# Minibinder design against an L,D-transpeptidase

The target was the catalytic domain of an L,D-transpeptidase from Bacillota.

Target sequence: MTIRVYKAQRALEAWRDGRCVLRAGVSLGPGAAEGRKLREGDLRTPEGGYFVCAKNASSKYYLSLGISYPNARDAREGFARGEITGEQLEAIISAEIGRRRPDWDTPLGGFVMIHGEHPGGRTGDWTAGCAALKNADMRALFEMAEIGDEVEILP

Starting binder: QLSEAEQRRRLAEHLEPSDDALYKALKRLRRRMEEKLEEAQRQGGGSGLSPAELAQEEVDEFFGEDEDADSDAVRFARRVLTRALAEFLRSQ

All structures and binding effects described here were predicted by computer, and none was measured in a laboratory.

## Contacts along binder helices 1 and 3

Round 1 made the replacements Phe76Trp and Arg79Gln in binder helix 3. Phe76 had rested against target Glu90 and Ile93, and Arg79 had formed a salt bridge with Glu90. The pair sharply lowered predicted affinity, and no reliable bound arrangement emerged. The larger ring may have fitted poorly, or the lost positive charge may have mattered.

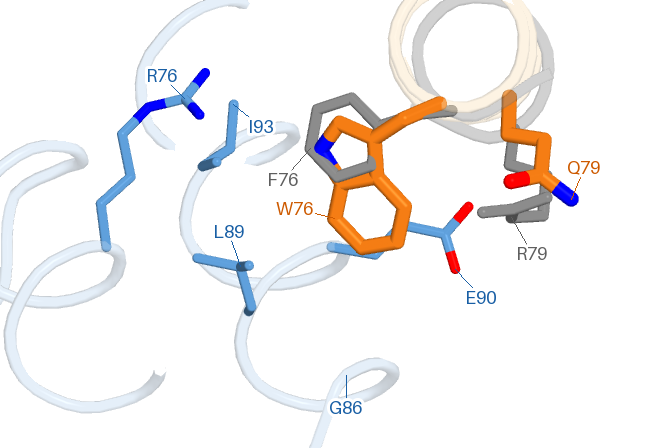
Phe76Trp and Arg79Gln near target Glu90 and Ile93, with old side chains gray, new ones orange and target residues blue. The close-ups each come from a single predicted structure, whose polar contacts are dashed; some don't hold up in repeat predictions, and the text doesn't count them.

Round 2 tried Ala84Gly and Glu87Asp on the same helix, where Ala84 had touched target Ser94 and Ile97, and binder Glu87 had touched target Arg100. With these applied, contact was expected to weaken. Asp87 gained a salt bridge to Arg100, but Gly84 only grazed the target. Glycine offers no side chain for packing and tends to loosen helices, which probably outweighed that gain.

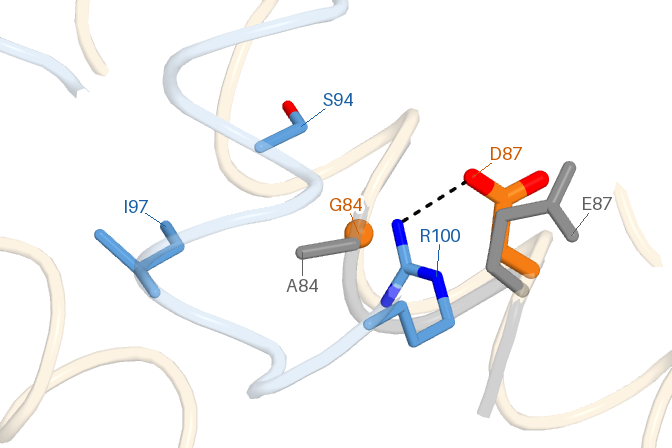
Ala84Gly and Glu87Asp beside target Ser94, Ile97 and Arg100.

Round 3 moved to helix 1 with Pro17Asn and Leu26Pro. Pro17 had made a backbone hydrogen bond to target Arg76, and Leu26 had lain against target Ile97. The variant was predicted to fall far below the running best, still the starting binder, and could not be placed with confidence. Proline disrupts helical hydrogen bonding, making Leu26Pro the likelier cause.

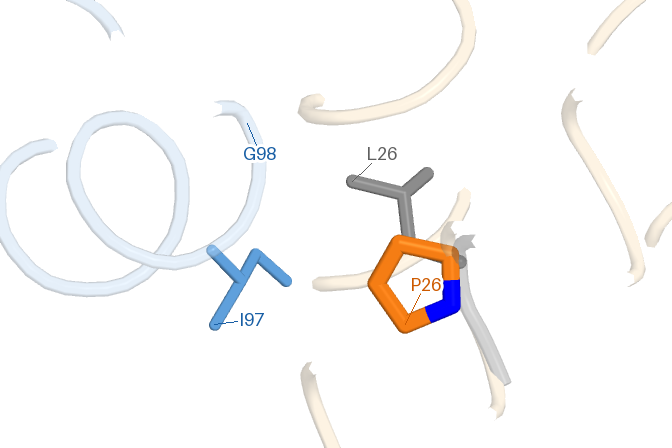
Leu26Pro near target Ile97 and Gly98, with the variant overlaid on the earlier pose.

Round 4 combined Leu81Ile and Arg83Lys in helix 3. Leu81 had brushed target Ile97, while Arg83 had lain over target Ala91 and Ser94. The predicted verdict was an impaired binder. Both new residues kept those contacts and binder Val80 also reached Ile97, so the contacts did not explain the decline.

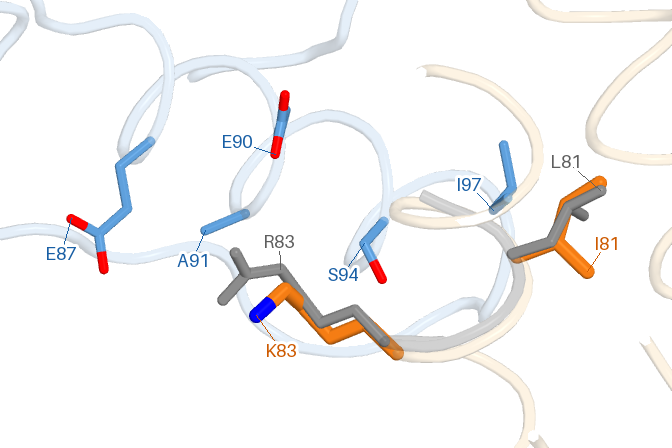
Leu81Ile and Arg83Lys facing target Ala91, Ser94 and Ile97.

Round 5 introduced Glu16His and Leu22Lys in helix 1. Glu16 had been salt-bridged to target Arg76, and Leu22 had packed against target Ile97. These replacements cut predicted affinity steeply and left the binding position uncertain. Putting a charged lysine against greasy Ile97 was a plausible reason, although the salt bridge was removed too.

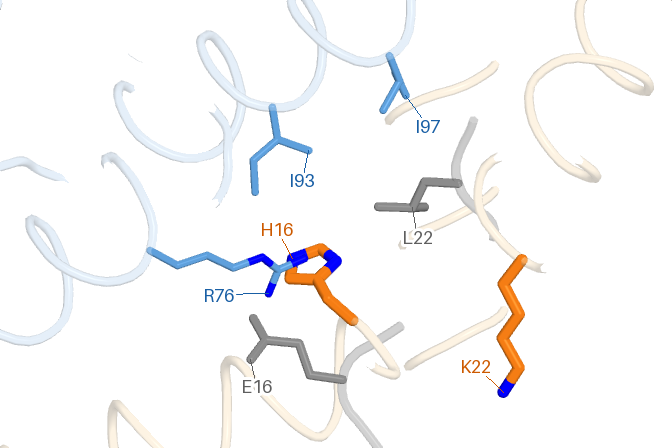
Glu16His and Leu22Lys near target Arg76, Ile93 and Ile97, overlaid on the earlier pose.

Round 6 paired Pro17Trp with Val80Ala. Pro17 had supplied its backbone bond to target Arg76; Val80 had nestled among target Glu90, Ile93 and Ser94, hydrogen-bonding to the serine's backbone or through its own. Contact was expected to weaken greatly, and no dependable complex was found. Alanine may have left a central hollow unfilled, though the tryptophan could have contributed.

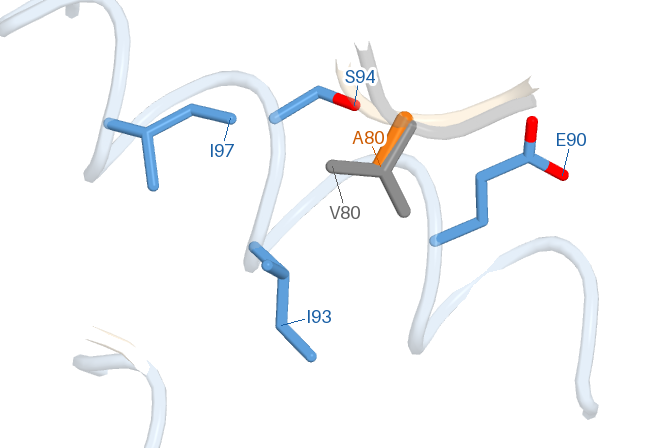
Val80Ala among target Glu90, Ile93, Ser94 and Ile97.

Round 7 made Glu16Ala and Asp19Leu. Both acidic residues had formed salt bridges with target Arg76, and Asp19 had also touched target Ala72 and sat near the like-charged target Glu96. The variant was predicted to outperform the running best and took its place. Leu19 packed on Ala72, while Ala16 hardly reached Arg76. Binder Pro17 lost its hydrogen bond, but binder Arg8 and Leu11 now met target Phe79, and binder Ala12 met Arg76. Broader packing along helix 1, perhaps with less charge repulsion, apparently outweighed the salt bridges.

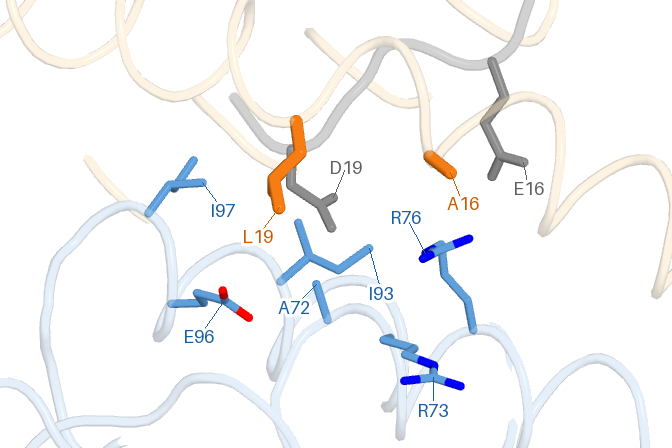
Glu16Ala and Asp19Leu beside target Ala72, Arg76 and Glu96.

## The helix face around target Glu90, Ser94 and Ile97

Round 8 applied Tyr23Glu in helix 1 and Arg79Tyr in helix 3. Tyr23 had leaned on target Ile97, and Arg79 had paired with target Glu90. The predicted verdict was a severely impaired binder with no trustworthy pose. As in round 1, the positive partner of Glu90 had gone, which suggested that it mattered, although neither round changed it alone.

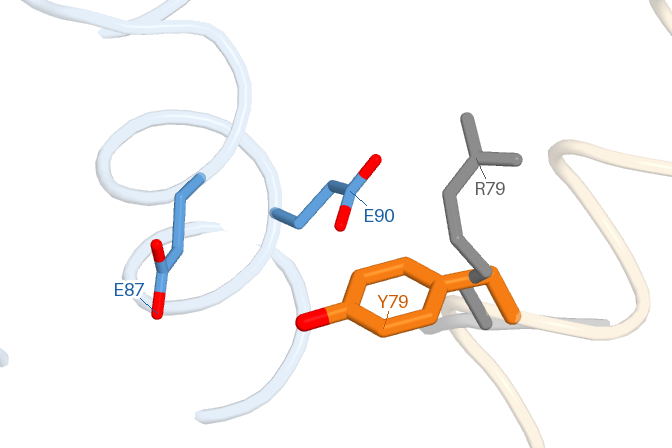
Arg79Tyr near target Glu87 and Glu90, overlaid on the earlier pose.

Round 9 enlarged helix 3 residues with Val80Leu and Glu87Trp. Val80 had contacted target Glu90, Ile93 and Ser94, and binder Glu87 had contacted target Arg100. Together they lowered predicted affinity by a wide margin. Trp87 spread over target Ser94, Ala95 and Arg100, but Leu80 and binder Ala84 no longer packed on Ser94, although the backbone bond survived. The extra bulk may have spoiled a close fit between the helices.

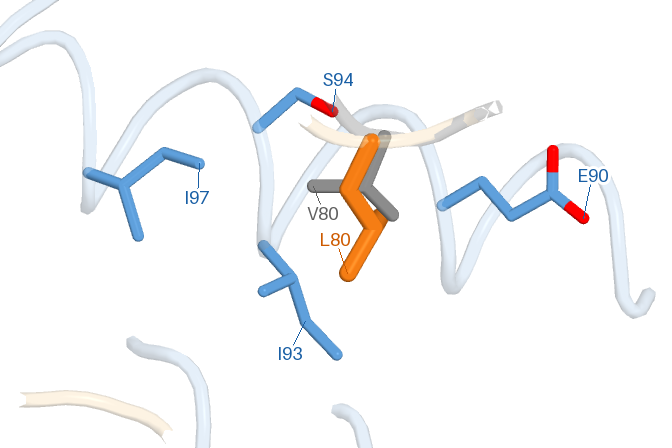
Val80Leu beside target Glu90, Ile93 and Ser94.

## Helix 1, from target Phe79 to Gly98

Round 10 tested Leu11Phe and Gln41Arg. Leu11 had packed against target Phe79, whereas Gln41 had no lasting target contact. With both applied, contact was expected to strengthen, and the variant became the running best. Phe11 only skimmed Phe79 and Arg41 stayed clear of the target, but binder Pro17 regained its bond to target Arg76 and binder Leu19 reached target Ile97. The benefit may have come indirectly, from a reseating of helix 1.

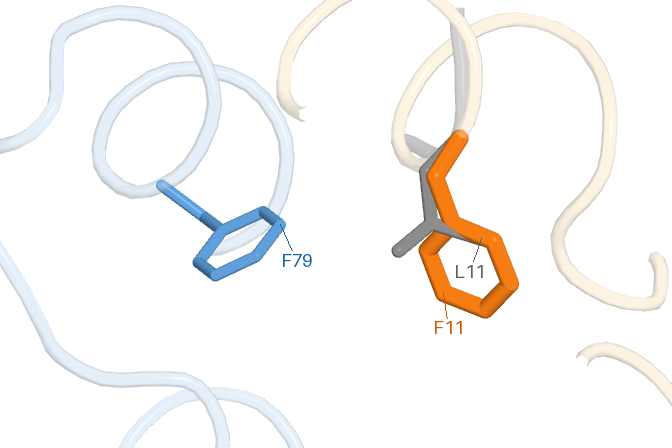
Leu11Phe next to target Phe79.

Round 11 combined Arg8Glu with Glu87Asp. Arg8 had hydrogen-bonded to the backbone of target Phe79 and touched that residue and target Gly82; binder Glu87 had rested on target Arg100. The variant was predicted to perform like the running best and was not kept. Glu8 retained only the packing on Phe79, and Asp87 still touched Arg100. The hydrogen bond thus seemed dispensable, and the tolerance of Asp87 pointed toward Gly84 as the problem in round 2.

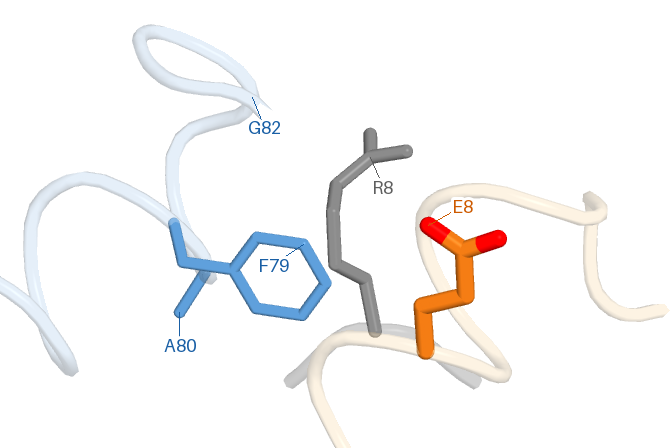
Arg8Glu near target Phe79, Ala80 and Gly82.

Round 12 made Arg9Gln and Pro17Arg. Arg9 had grazed target Ala80, and Pro17 had its backbone bond to target Arg76. The predicted verdict was an equivalent binder, so the running best stood. Neither new residue held a steady contact, and binder Arg8 let go of target Phe79 and Gly82. Proline 17 therefore looked inessential, which shifted suspicion in rounds 3 and 6 onto the accompanying replacements.

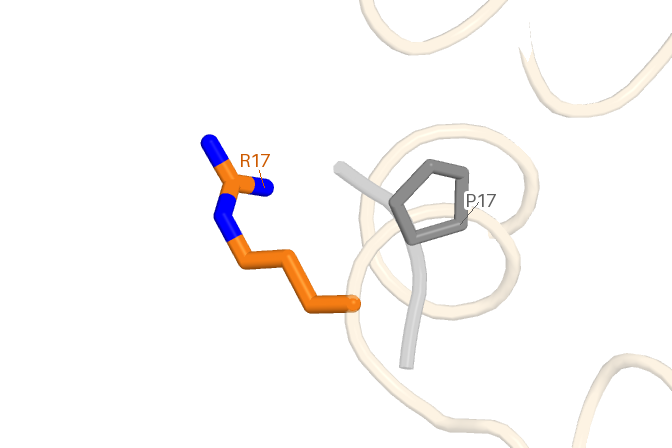
Pro17Arg, with no target residue close enough to draw.

Round 13 introduced Ala5Ile and Leu19Trp. Ala5 had made no stable contact, while Leu19 had touched target Ala72, Glu96 and Ile97. The pair greatly reduced predicted affinity. Ile5 brushed target Ala80, and Trp19 kept Ala72 but traded Glu96 and Ile97 for target Arg76 and Ile93, as binder Pro17 lost its hydrogen bond. Despite some new contacts from binder Arg8 and Phe11, the tryptophan was probably too large for this site.

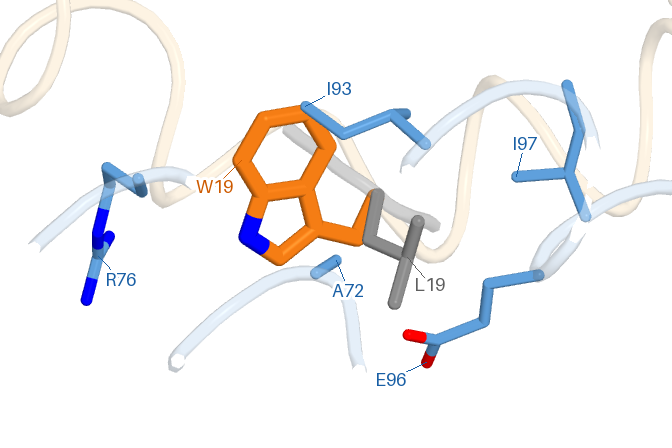
Leu19Trp among target Ala72, Arg76, Ile93, Glu96 and Ile97.

Round 14 paired Ala16Tyr in helix 1 with Leu81Ala in helix 3. The old residues had only lightly touched target Arg76 and Ile97, respectively. Contact was expected to weaken substantially. Tyr16 pressed against Arg76 and Ala81 still skimmed Ile97, while binder Leu19 moved from target Ala72 and Ile97 to Ile93. The tyrosine may have displaced helix 1, or losing Leu81, also replaced in round 4, may have disturbed the binder's own packing.

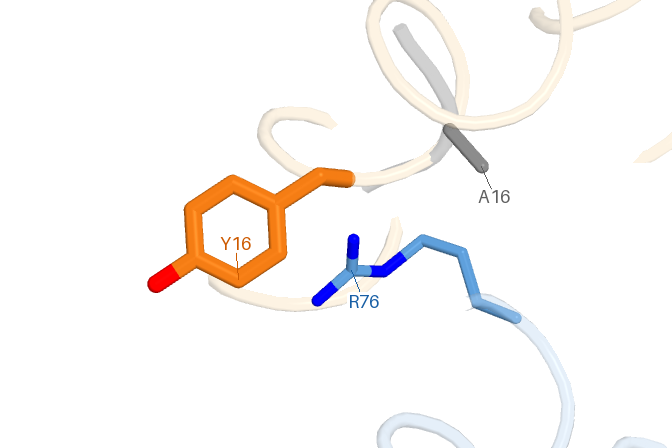
Ala16Tyr beside target Arg76, with the old binder overlaid on the new pose.

Round 15 applied Tyr23Glu and Leu26Tyr, at positions that had both packed on target Ile97. The variant was predicted to surpass the running best and was carried forward. Tyr26 covered Ile97 and extended to target Gly98. Glu23 still touched Ile97, though near the like-charged target Glu96, and binder Leu19 and Leu22 drew away from Ile97. The ring's wider coverage plausibly drove the gain. The tolerance of Glu23 here also made Arg79Tyr the likelier cause in round 8.

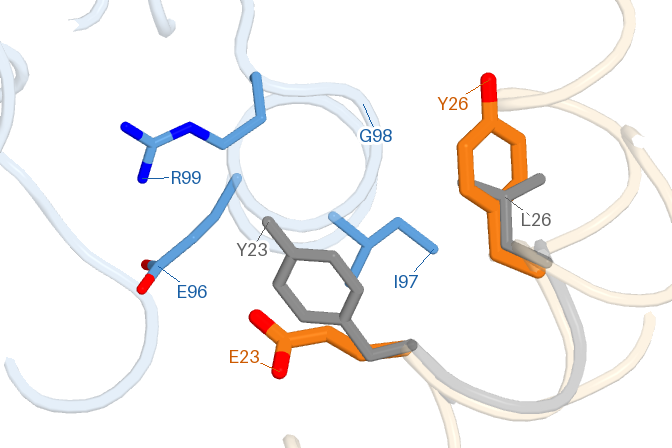
Tyr23Glu and Leu26Tyr near target Glu96, Ile97 and Gly98.

Round 16 tried Ser18Phe and Leu19Asp. Ser18 had scarcely reached target Arg76, and Leu19 had lain against target Ala72 and Glu96. The predicted verdict was a comparable binder, and neither replacement was kept. Phe18 found no steady contact, while Asp19 restored the salt bridge to Arg76 and binder Glu23 withdrew from Glu96. Charge pairing apparently could substitute for leucine's packing, so round 7's gain could not be credited to Leu19 alone.

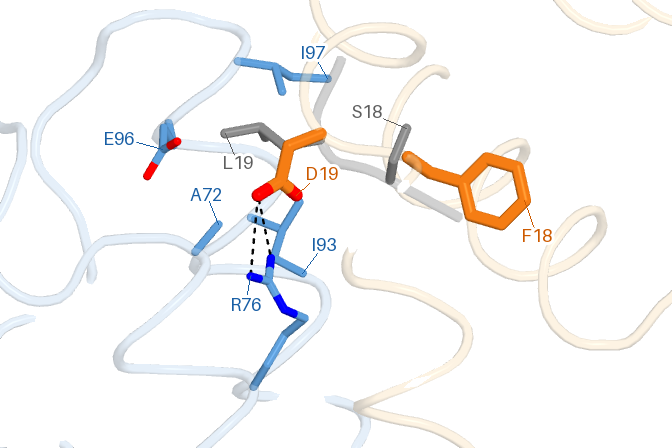
Ser18Phe and Leu19Asp near target Ala72, Arg76 and Glu96.

## Binder positions outside the contact surface

Round 17 made Arg28Gln in helix 1 and Ala73Leu in helix 3, where neither old residue had steadily touched the target. The pair raised predicted affinity and gave a new running best. The new side chains also stayed off the target, but binder Phe11 settled onto target Phe79, and binder Leu15 onto target Arg76 and Ile93. Binder Glu23 moved away from target Glu96, and the Pro17 bond disappeared. A change within the binder may have repositioned helix 1.

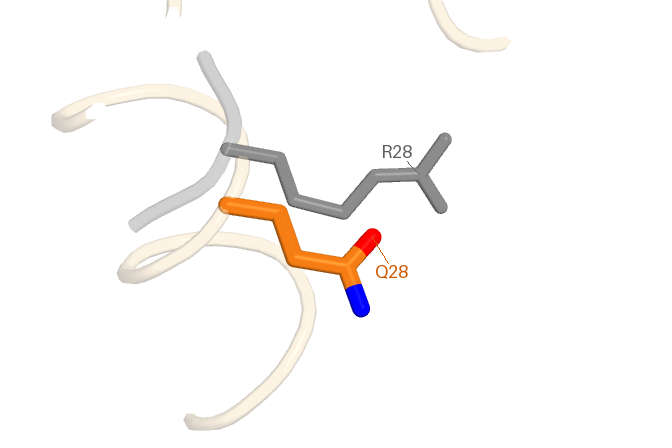
Arg28Gln, with no target residue within drawing distance.

Round 18 tested Asp72Glu and Thr82Val, helix 3 positions without consistent target contacts. Binding was expected to remain about the same, and the running best was retained. Neither new residue engaged the target, which likely explained the lack of effect.

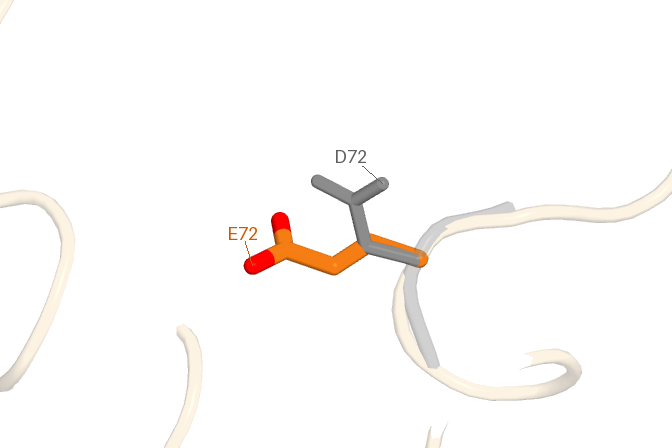
Asp72Glu, with no target residue near enough to show.

## The resulting design and the target's preferences

The best design overall came from round 17 and carried Leu11Phe, Glu16Ala, Asp19Leu, Tyr23Glu, Leu26Tyr, Arg28Gln, Gln41Arg and Ala73Leu. It was predicted to bind far better than the starting binder, with a confidently modelled interface.

Final binder: QLSEAEQRRRFAEHLAPSLDALEKAYKQLRRRMEEKLEEARRQGGGSGLSPAELAQEEVDEFFGEDEDADSDLVRFARRVLTRALAEFLRSQ

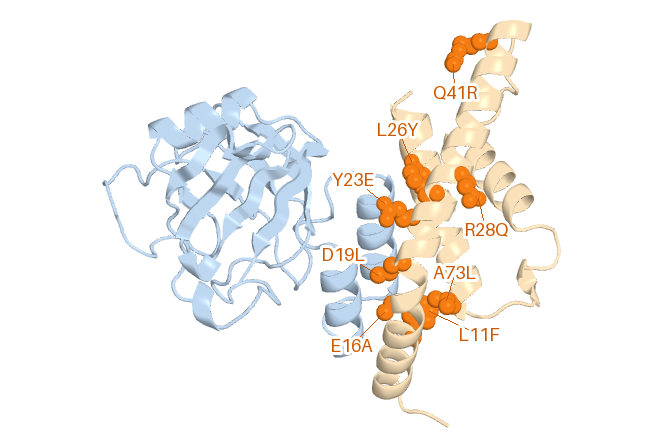
The whole final complex, with the target pale blue, the binder pale orange and side chains that differ from the start as orange spheres.

Because replacements came in pairs, single-position preferences remained inferences. On binder helix 3, the predictions favored the original residues: aromatic Phe76 against target Leu89, Glu90 and Ile93; positive Arg79 and Arg83 paired with target Glu90; and compact Val80 and Ala84 close to target Ser94. Either glutamate or aspartate suited binder position 87, beside target Arg100.

On helix 1, they favored a mostly nonpolar face: Phe11 on target Phe79, small Ala12 and Ala16 against target Arg76, Leu15 and Leu19 on target Ile93, and Leu22 and Tyr26 over target Ile97. Position 19 also tolerated aspartate, and binder positions 8, 9 and 17 appeared flexible.

The predictions argued against large aromatic rings at binder positions 16, 19 and 87, resizing Val80, removing the charge of Arg79, changing Leu81, and placing lysine at 22, proline at 26 or glycine at 84.